Client: The target is a DUF4468 domain-containing protein from Cytophagales.

Target sequence: MKLLLLFSLLSFNFWAQTFPVDPLSGKIYYAEEVLVKDGPQFDLYHRAKAWFAAGKNKKALQTDDLANGLLVGRNYRFVSVPDGNKAQTYRLWYTVKLEMEDDRYWYSITDFLLEGEQLPNAAGVKAHKSKVPLEALVLTKNGTDPKEKKEILNKLLEKATHKSILALIKELKASML

Starting minibinder sequence: MSDEIDRELREFLLRVIENGPKSPELRAEVRRRFREYRRNRDGGDVSREYFMLYDHAMEKLSS

Modelled complex:
């Protein structure tokens, strides 16, 4: 008596993808609309400008359009990962767009760039300083050995940058209350 | 509630992304339609896809 065993190929990909990706550009892209009760557009605009001014880049604002309730700015945050006996610290650059109306705004955050020394990247020509799109580090597989130091650093950077972006969003929302 | 309204906006934004002429009038219309769509969602979530498409359309139309 022969039993035919049918192996059904179940392709449930429960990808816990750390980063939201814009499929048109392949870039990491965060966006959300936030409701603010009793928040006239001008008050939200003023809070947003103050939030940009409190950032580390003194020339953060690129677009300032009060008439359309639009602000665009580029800023950075420090992220750190362990590297043997000491932490390696990088600048995580990003662009934030805010559009504001009465009682609401929305943000998008994209154009992520890591800056620092000895980044694991595809163009590892410079050993000292590099600027690498975040996507090149966290969305592209760079090695086959998960125990390789390069792959370990990439995983640490993925976790640290994700956590930093979530903190950035939380700080923005707190400033817009 | 209305998948047709969602599909109509997505198709409009995609046409603008693909072939939209750089026109202040079209840019203002894209902004107006997107802001109206958001307000008509009656406090419901607008998916990140629609913000992404809007951002692409507005970039296409910027001079």
């Amino acid at each position: 008596m022969k039993l035919l065993l049918l192996f059904s190929l179940l392709s449930f990909n429960f990808w816990a993808q750390t980063f939201p990706v814009d499929p048109l550009s392949g870039k990491i892209y965060y966006a959300e609309e936030v409701l603010v009760k009793d928040g006239p557009q001008f008050d939200l605009y003023h809070r947003a400008k103050a939030w940009f001014a409190a950032g580390k880049n003194k020339k953060a604002l690129q677009t300032d359009d009060l008439a359309n309730g639009l602000l665009v700015g580029r800023n950075y945050r420090f992220v750190s990962v362990p590297d043997g006996n000491k932490a390696q610290t990088y600048r995580l650059w990003y662009t934030v767009k805010l559009e504001m109306e009465d009682d609401r705004y929305w943000y998008s955050i994209t154009d992520f760039l890591l800056e620092g020394e000895q980044l694991p990247n595809a163009a590892g020509v410079k050993a000292h300083k590099s600027k690498v799109p975040l996507e090149a580090l966290v969305l592209t597989k760079n090695g086959t050995d998960p125990k390789e130091k390069k792959e370990i650093l990439n995983k640490l950077l993925e976790k640290a940058t994700h956590k930093s972006i979530l903190a950035l969003i939380k700080e923005l929302k707190a400033s817009m209350l | 509630m209305s998948d047709e309204i969602d599909r109509e906006l997505r198709e409009f934004l995609l046409r603008v992304i693909e072939n939209g002429p750089k026109s202040p009038e079209l840019r203002a219309e894209v902004r107006r339609r997107f802001r109206e769509y958001r307000r008509n969602r009656d406090g419901g979530d607008v998916s990140r896809e629609y913000f992404m498409l809007y951002d692409h359309a507005m970039e296409k139309l910027s001079s």

Consultant: Every structure and binding outcome we discuss is a computational prediction, not a measurement.

Client: What does F51L, in the binder's third helix, do?

Consultant: It leaves predicted binding about the same. Leucine keeps the backbone hydrogen bond to target Y29 and still touches target A31 and W106, trading E33 for E32. A smaller hydrophobic side chain seems adequate, but the starting design remains the running best.

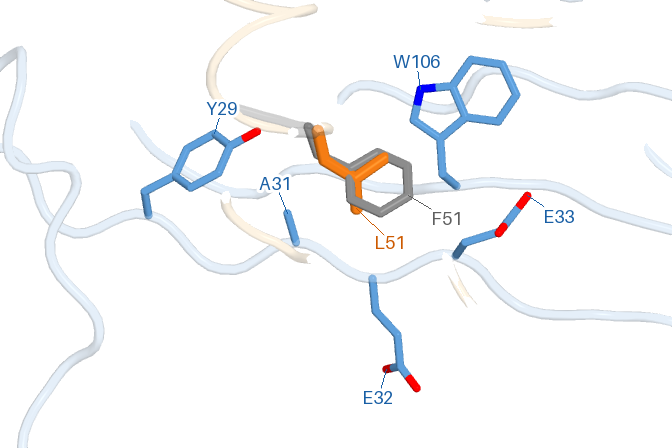
F51L is shown with the old side chain in gray, the new one in orange, and target Y29, A31, E32, E33 and W106 in blue. Throughout, dashed lines are the polar contacts of just the one model drawn; the description keeps to bonds found in a majority of the models.

Client: And R31F, in the second helix?

Consultant: That mutant is far less likely to bind, by the model. Arginine lies against target N68 and hydrogen-bonds to it. A phenyl ring cannot make that bond, which may matter, but the mutant's placement is too uncertain to describe new contacts.

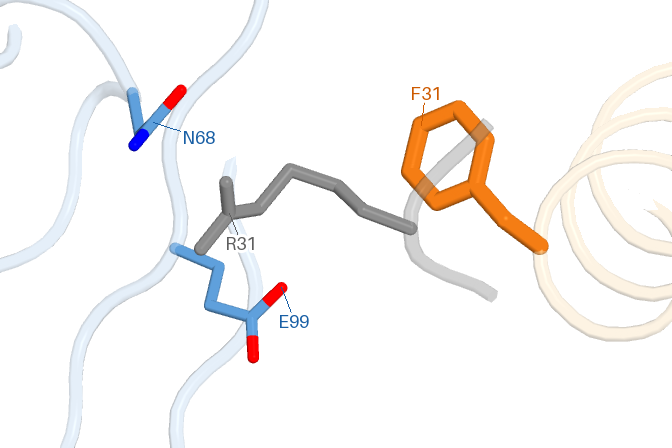
R31F is shown with target N68 and E99.

Client: What about S63Q, at the binder's C-terminus?

Consultant: The prediction hardly moves. Neither serine nor glutamine makes a lasting contact with the target, so serine stays.

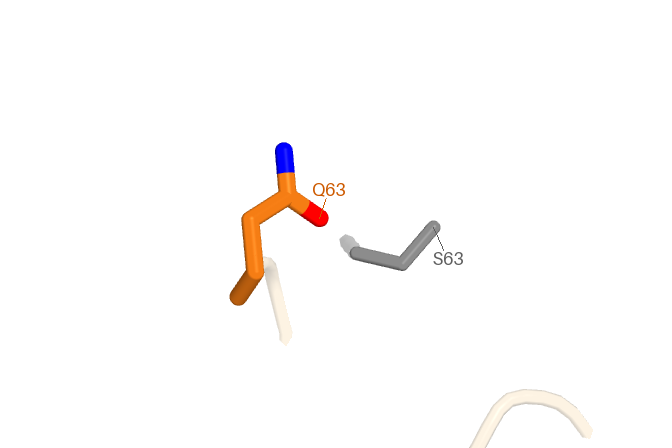
S63Q is shown with no target residue close enough to draw.

Client: How does V46L fare, in the loop before the third helix?

Consultant: It comes out ahead in the prediction and becomes the running best. Valine only grazes target E33, and the longer leucine has no consistent target contact, so the contacts do not explain the gain.

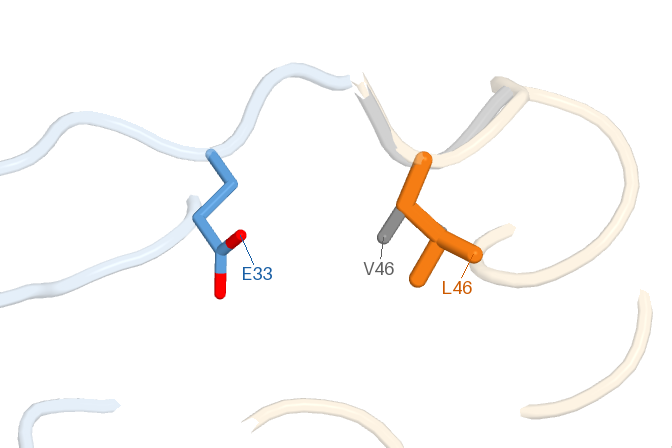
V46L is shown with target E33.

Client: With L46 in place, what does R48L do in the third helix?

Consultant: It gives a poorer predicted binder. Arginine rests against target P20, Y29 and A31, whereas leucine misses P20, and binder M52 loses its backbone hydrogen bond to target Y29. The shorter reach may be responsible, despite added contacts from binder R38 and F51.

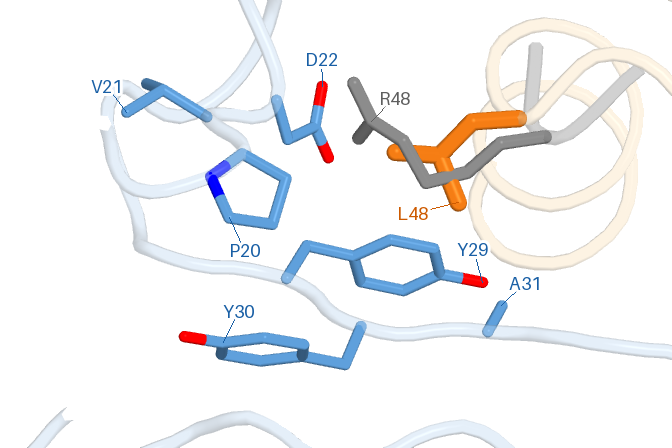
R48L is shown with target residues including P20, Y29 and A31.

Client: And R38Y, in the second helix?

Consultant: The calculation strongly disfavors it. Arginine forms salt bridges with target E33 and E101 and a backbone hydrogen bond with target R104. Tyrosine leans on target E33 and W106 but makes none of those bonds, and binder R35 also loses its bridge to target E101. This acidic patch appears to want a positive charge.

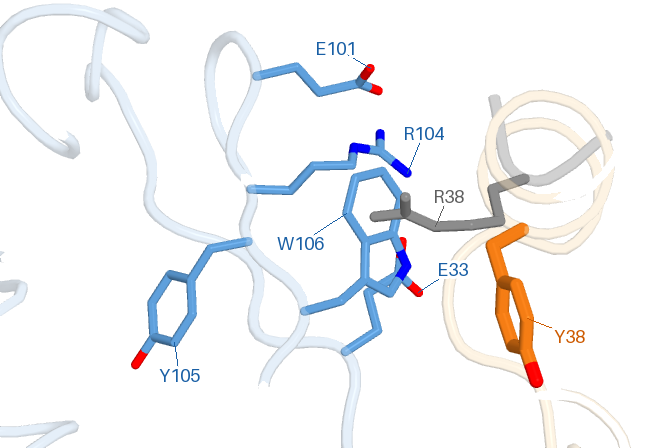
R38Y is shown with target residues including E33, E101, R104 and W106.

Client: What happens with R48A?

Consultant: The swap is expected to reduce affinity. Alanine gives up arginine's contacts with target P20, Y29 and A31, and the backbone bond from binder M52 to target Y29 goes again. In this design, a long side chain seems to help seat the third helix.

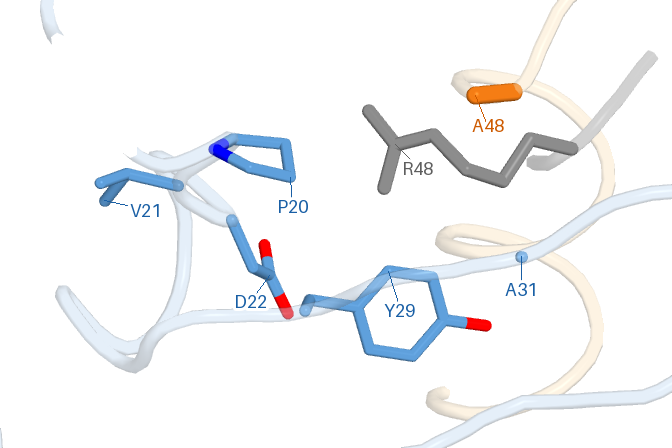
R48A is shown with target P20, V21, D22, Y29 and A31.

Client: What about R35K, in the second helix?

Consultant: It comes out far behind in the prediction. Arginine makes salt bridges to target E99 and E101 and hydrogen-bonds to the backbone of target N68, while lysine merely touches E101. Both are positive, so the difference probably lies in arginine's branched guanidinium group, which can engage several partners at once.

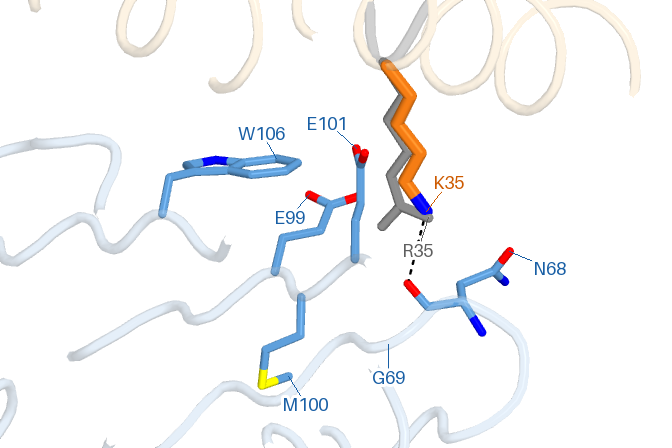
R35K is shown with target residues including N68, E99 and E101.

Client: How does D45T do, in the loop before the third helix?

Consultant: It is favored by the calculation and joins V46L in the running best. Aspartate has no stable target contact, but threonine nestles against target E33 and L35, and binder L46 gains a backbone hydrogen bond to that glutamate. Removing a negative charge plausibly lets the loop approach. Some contacts go in exchange: binder F51 leaves target A31, and binder Y54 leaves target E99.

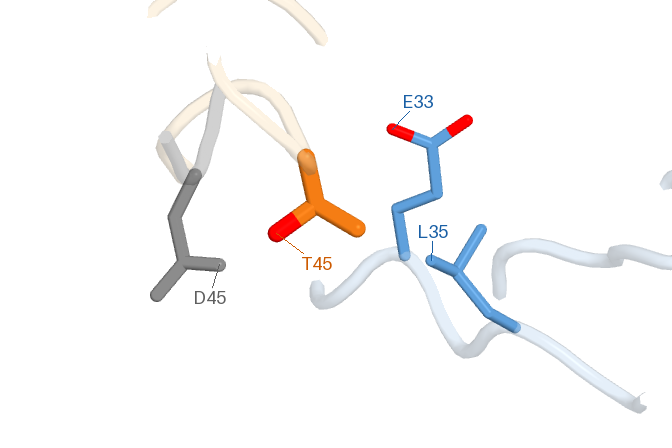
D45T is shown with target E33 and L35.

Client: And L46T, next door?

Consultant: This is a much poorer predicted binder. Threonine keeps the backbone bond to target E33 and adds another hydrogen bond to it, while binder R48 slips off target P20. Leucine's hydrophobic bulk may help shape the loop, though the contacts leave the large drop unclear. An extra hydrogen bond is no guarantee of improvement.

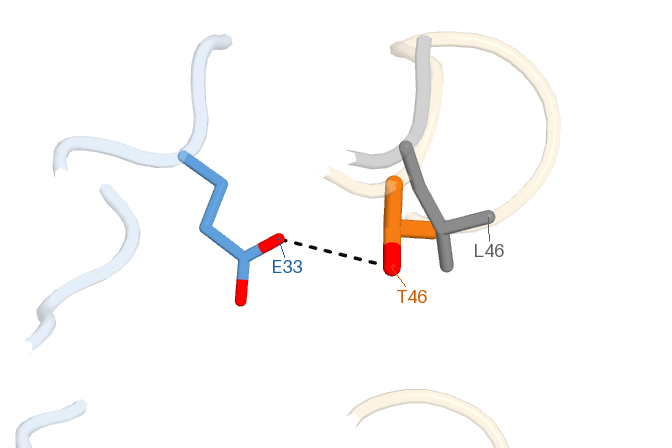
L46T is shown with target E33.

Client: What does Y50M do, in the third helix?

Consultant: It is expected to reduce affinity sharply. Neither side chain holds onto the target, yet binder T45 leaves target E33 and L35, and binder R38 loses its bridge to target E101. Binder F34, M52 and Y54 gain contacts without making up the difference. The tyrosine may brace the binder's own structure.

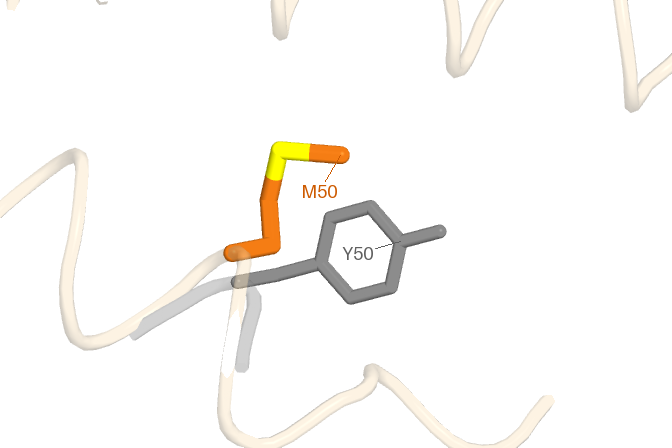
Y50M is shown with no target residue near enough to draw.

Client: And its neighbor, E49T?

Consultant: By the model, binding becomes far less likely. Neither residue engages the target steadily, but backbone hydrogen bonds vanish between binder R38 and target R104 and between binder R48 and target Y29. The effect looks indirect, perhaps because beta-branched threonine suits a helix less well.

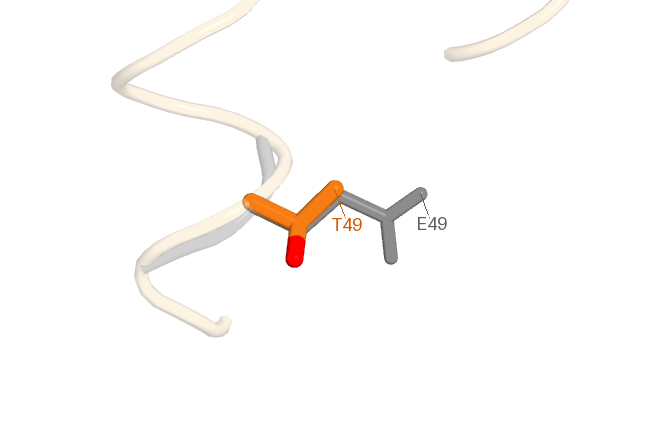
E49T is shown with no target residue within drawing range.

Client: How about R39N, in the second helix?

Consultant: That mutant falls behind in the prediction. Arginine's salt bridge with target E101 becomes a neutral hydrogen bond. Although binder R31 gains a bridge to target E99, the lost charge pairing seems to count for more.

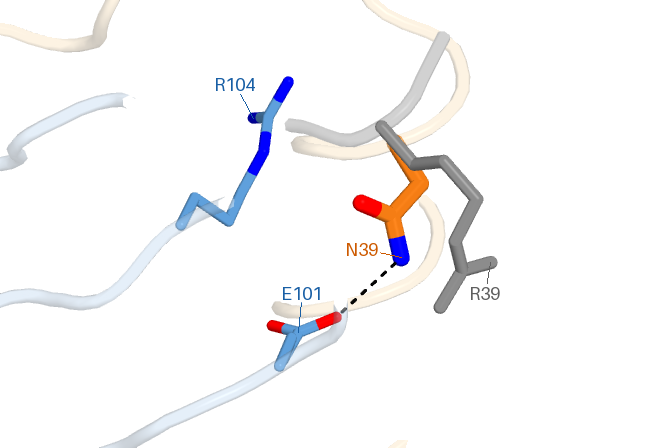
R39N is shown with target E101 and R104.

Client: What does R15D do, in the first helix?

Consultant: Predicted binding is essentially unchanged, and the swap is not kept. Neither residue has a persistent target contact, which probably explains why even reversing the charge is tolerated.

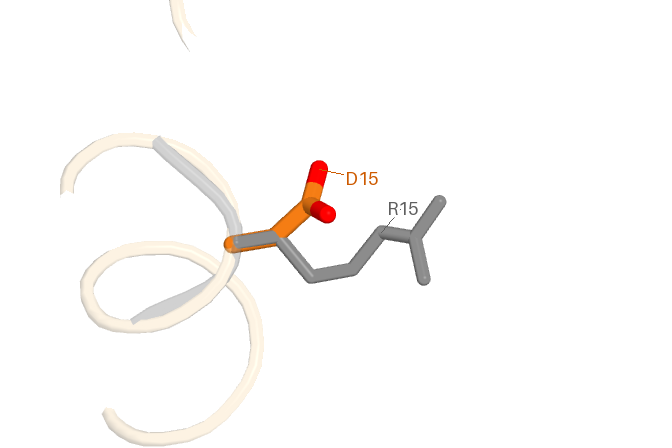
R15D is shown with the old binder laid onto the new pose and no target residue close enough to draw.

Client: And F34L, in the second helix?

Consultant: It is heavily disfavored by the calculation. Phenylalanine only brushes target W106, leucine makes no regular contact, and binder Y54 regains its hold on target E99. So faint a lost contact hardly explains the result; the ring may instead support the packing between the binder's helices.

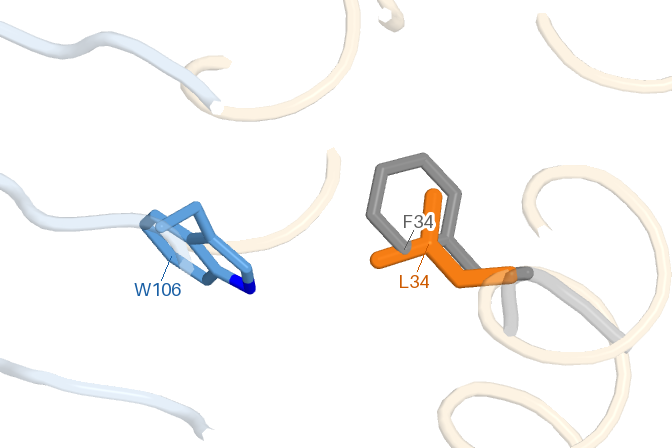
F34L is shown with target W106.

Client: What about D55S, in the third helix?

Consultant: The mutant is a far poorer predicted binder. Aspartate forms a salt bridge with target K97, hydrogen-bonds to target Y29 and sits against that ring and target W106. Serine is shorter and uncharged, so it probably cannot anchor this spot, though the model finds no reliable binding arrangement to inspect.

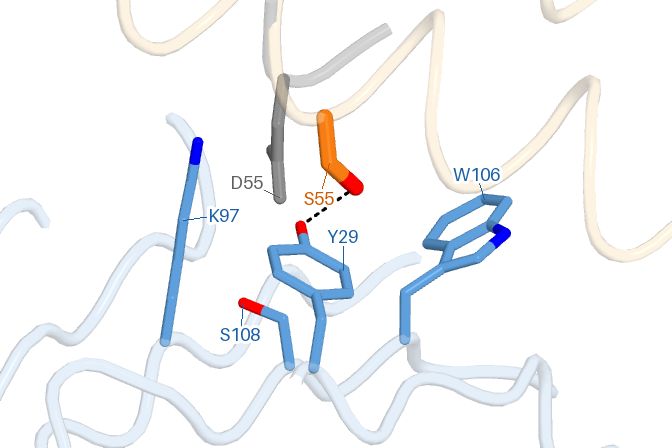
D55S is shown with target Y29, K97, W106 and S108.

Client: How does R48A fare now that the running best carries T45?

Consultant: It comes out about level in the prediction, so arginine stays. Alanine touches only target A31, giving up contacts with target P20 and Y29, including a hydrogen bond to the Y29 backbone. The same swap is disfavored without T45, which suggests that the loop's added grip makes this arginine less necessary.

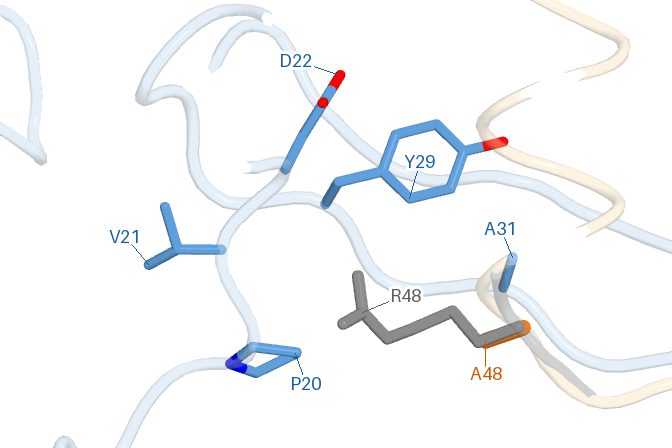
R48A is shown beside target P20, V21, D22, Y29 and A31.

Client: And R31E, in the second helix?

Consultant: A large reduction in affinity is expected. Glutamate loses arginine's contact with target N68, and binder R35 loses its bond to the N68 backbone, its bridge to target E99 and its close fit against target E101. A negative charge may be repelled by this acidic surface, or may draw binder R35 away from it.

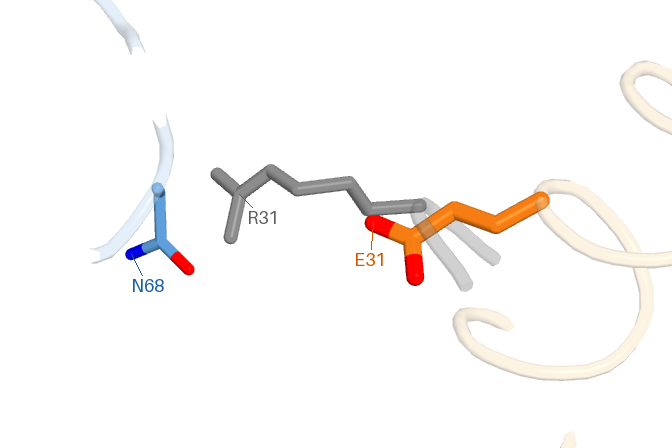
R31E is shown with target N68.

Client: What does R35H do, one helical turn along?

Consultant: It makes binding much less likely, by the model. Histidine hydrogen-bonds to target E99, but arginine's salt bridges to target E99 and E101 and its bond to the target N68 backbone are gone. Binder R38 also loses its backbone bond with target R104. Like lysine, histidine seems unable to match arginine's combination of reach, charge and hydrogen bonding.

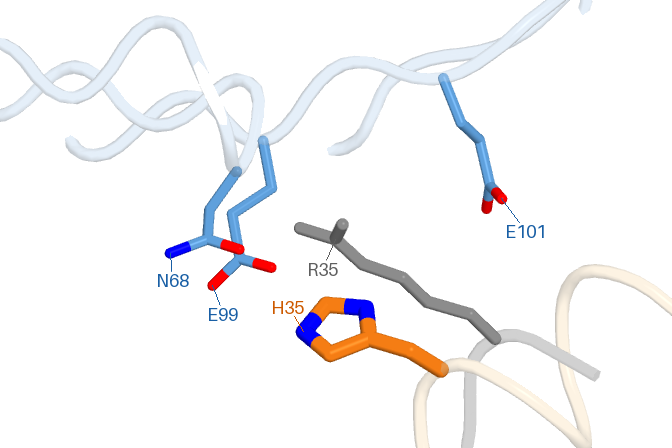
R35H is shown with target N68, E99 and E101.

Client: Which design is best overall?

Consultant: The one carrying D45T+V46L. It is a far better predicted binder than the start, and its interface is modelled with confidence.

Final sequence: MSDEIDRELREFLLRVIENGPKSPELRAEVRRRFREYRRNRDGGTLSREYFMLYDHAMEKLSS

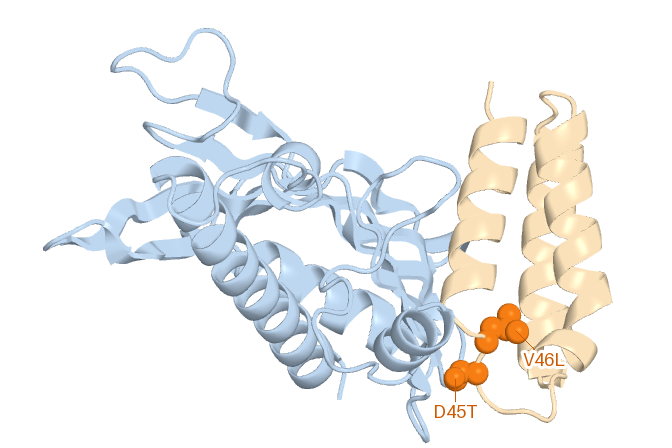
The whole final complex is shown with the target in pale blue, the binder in pale orange, and the side chains changed by D45T+V46L as orange spheres.

Client: So what does this target want from a binder?

Consultant: The predictions favor arginines on the second helix facing the acidic strand residues E33, E99 and E101 of the target. Binder R35 and R38 matter greatly, with R39 contributing, and at position 35 even lysine falls short. Binder R31, beside target N68, is much preferred to phenylalanine or glutamate.

In the binder's loop, they favor threonine over aspartate at 45, against target E33 and L35, and leucine over valine or threonine at 46. On the third helix, they favor aspartate at 55, paired with target K97 and Y29. Binder position 51 accepts phenylalanine or leucine, and R48 seems less important once T45 is present. Binder M52 and H56 cover the target loop from D22 to L24, though no swap tests them.

The calculations also warn against treating residues with little target contact as free to change. Binder positions 15 and 63 tolerate their swaps, but the aromatic F34 and Y50 and the helix-friendly E49 are best kept, probably because they hold the contacting residues in place.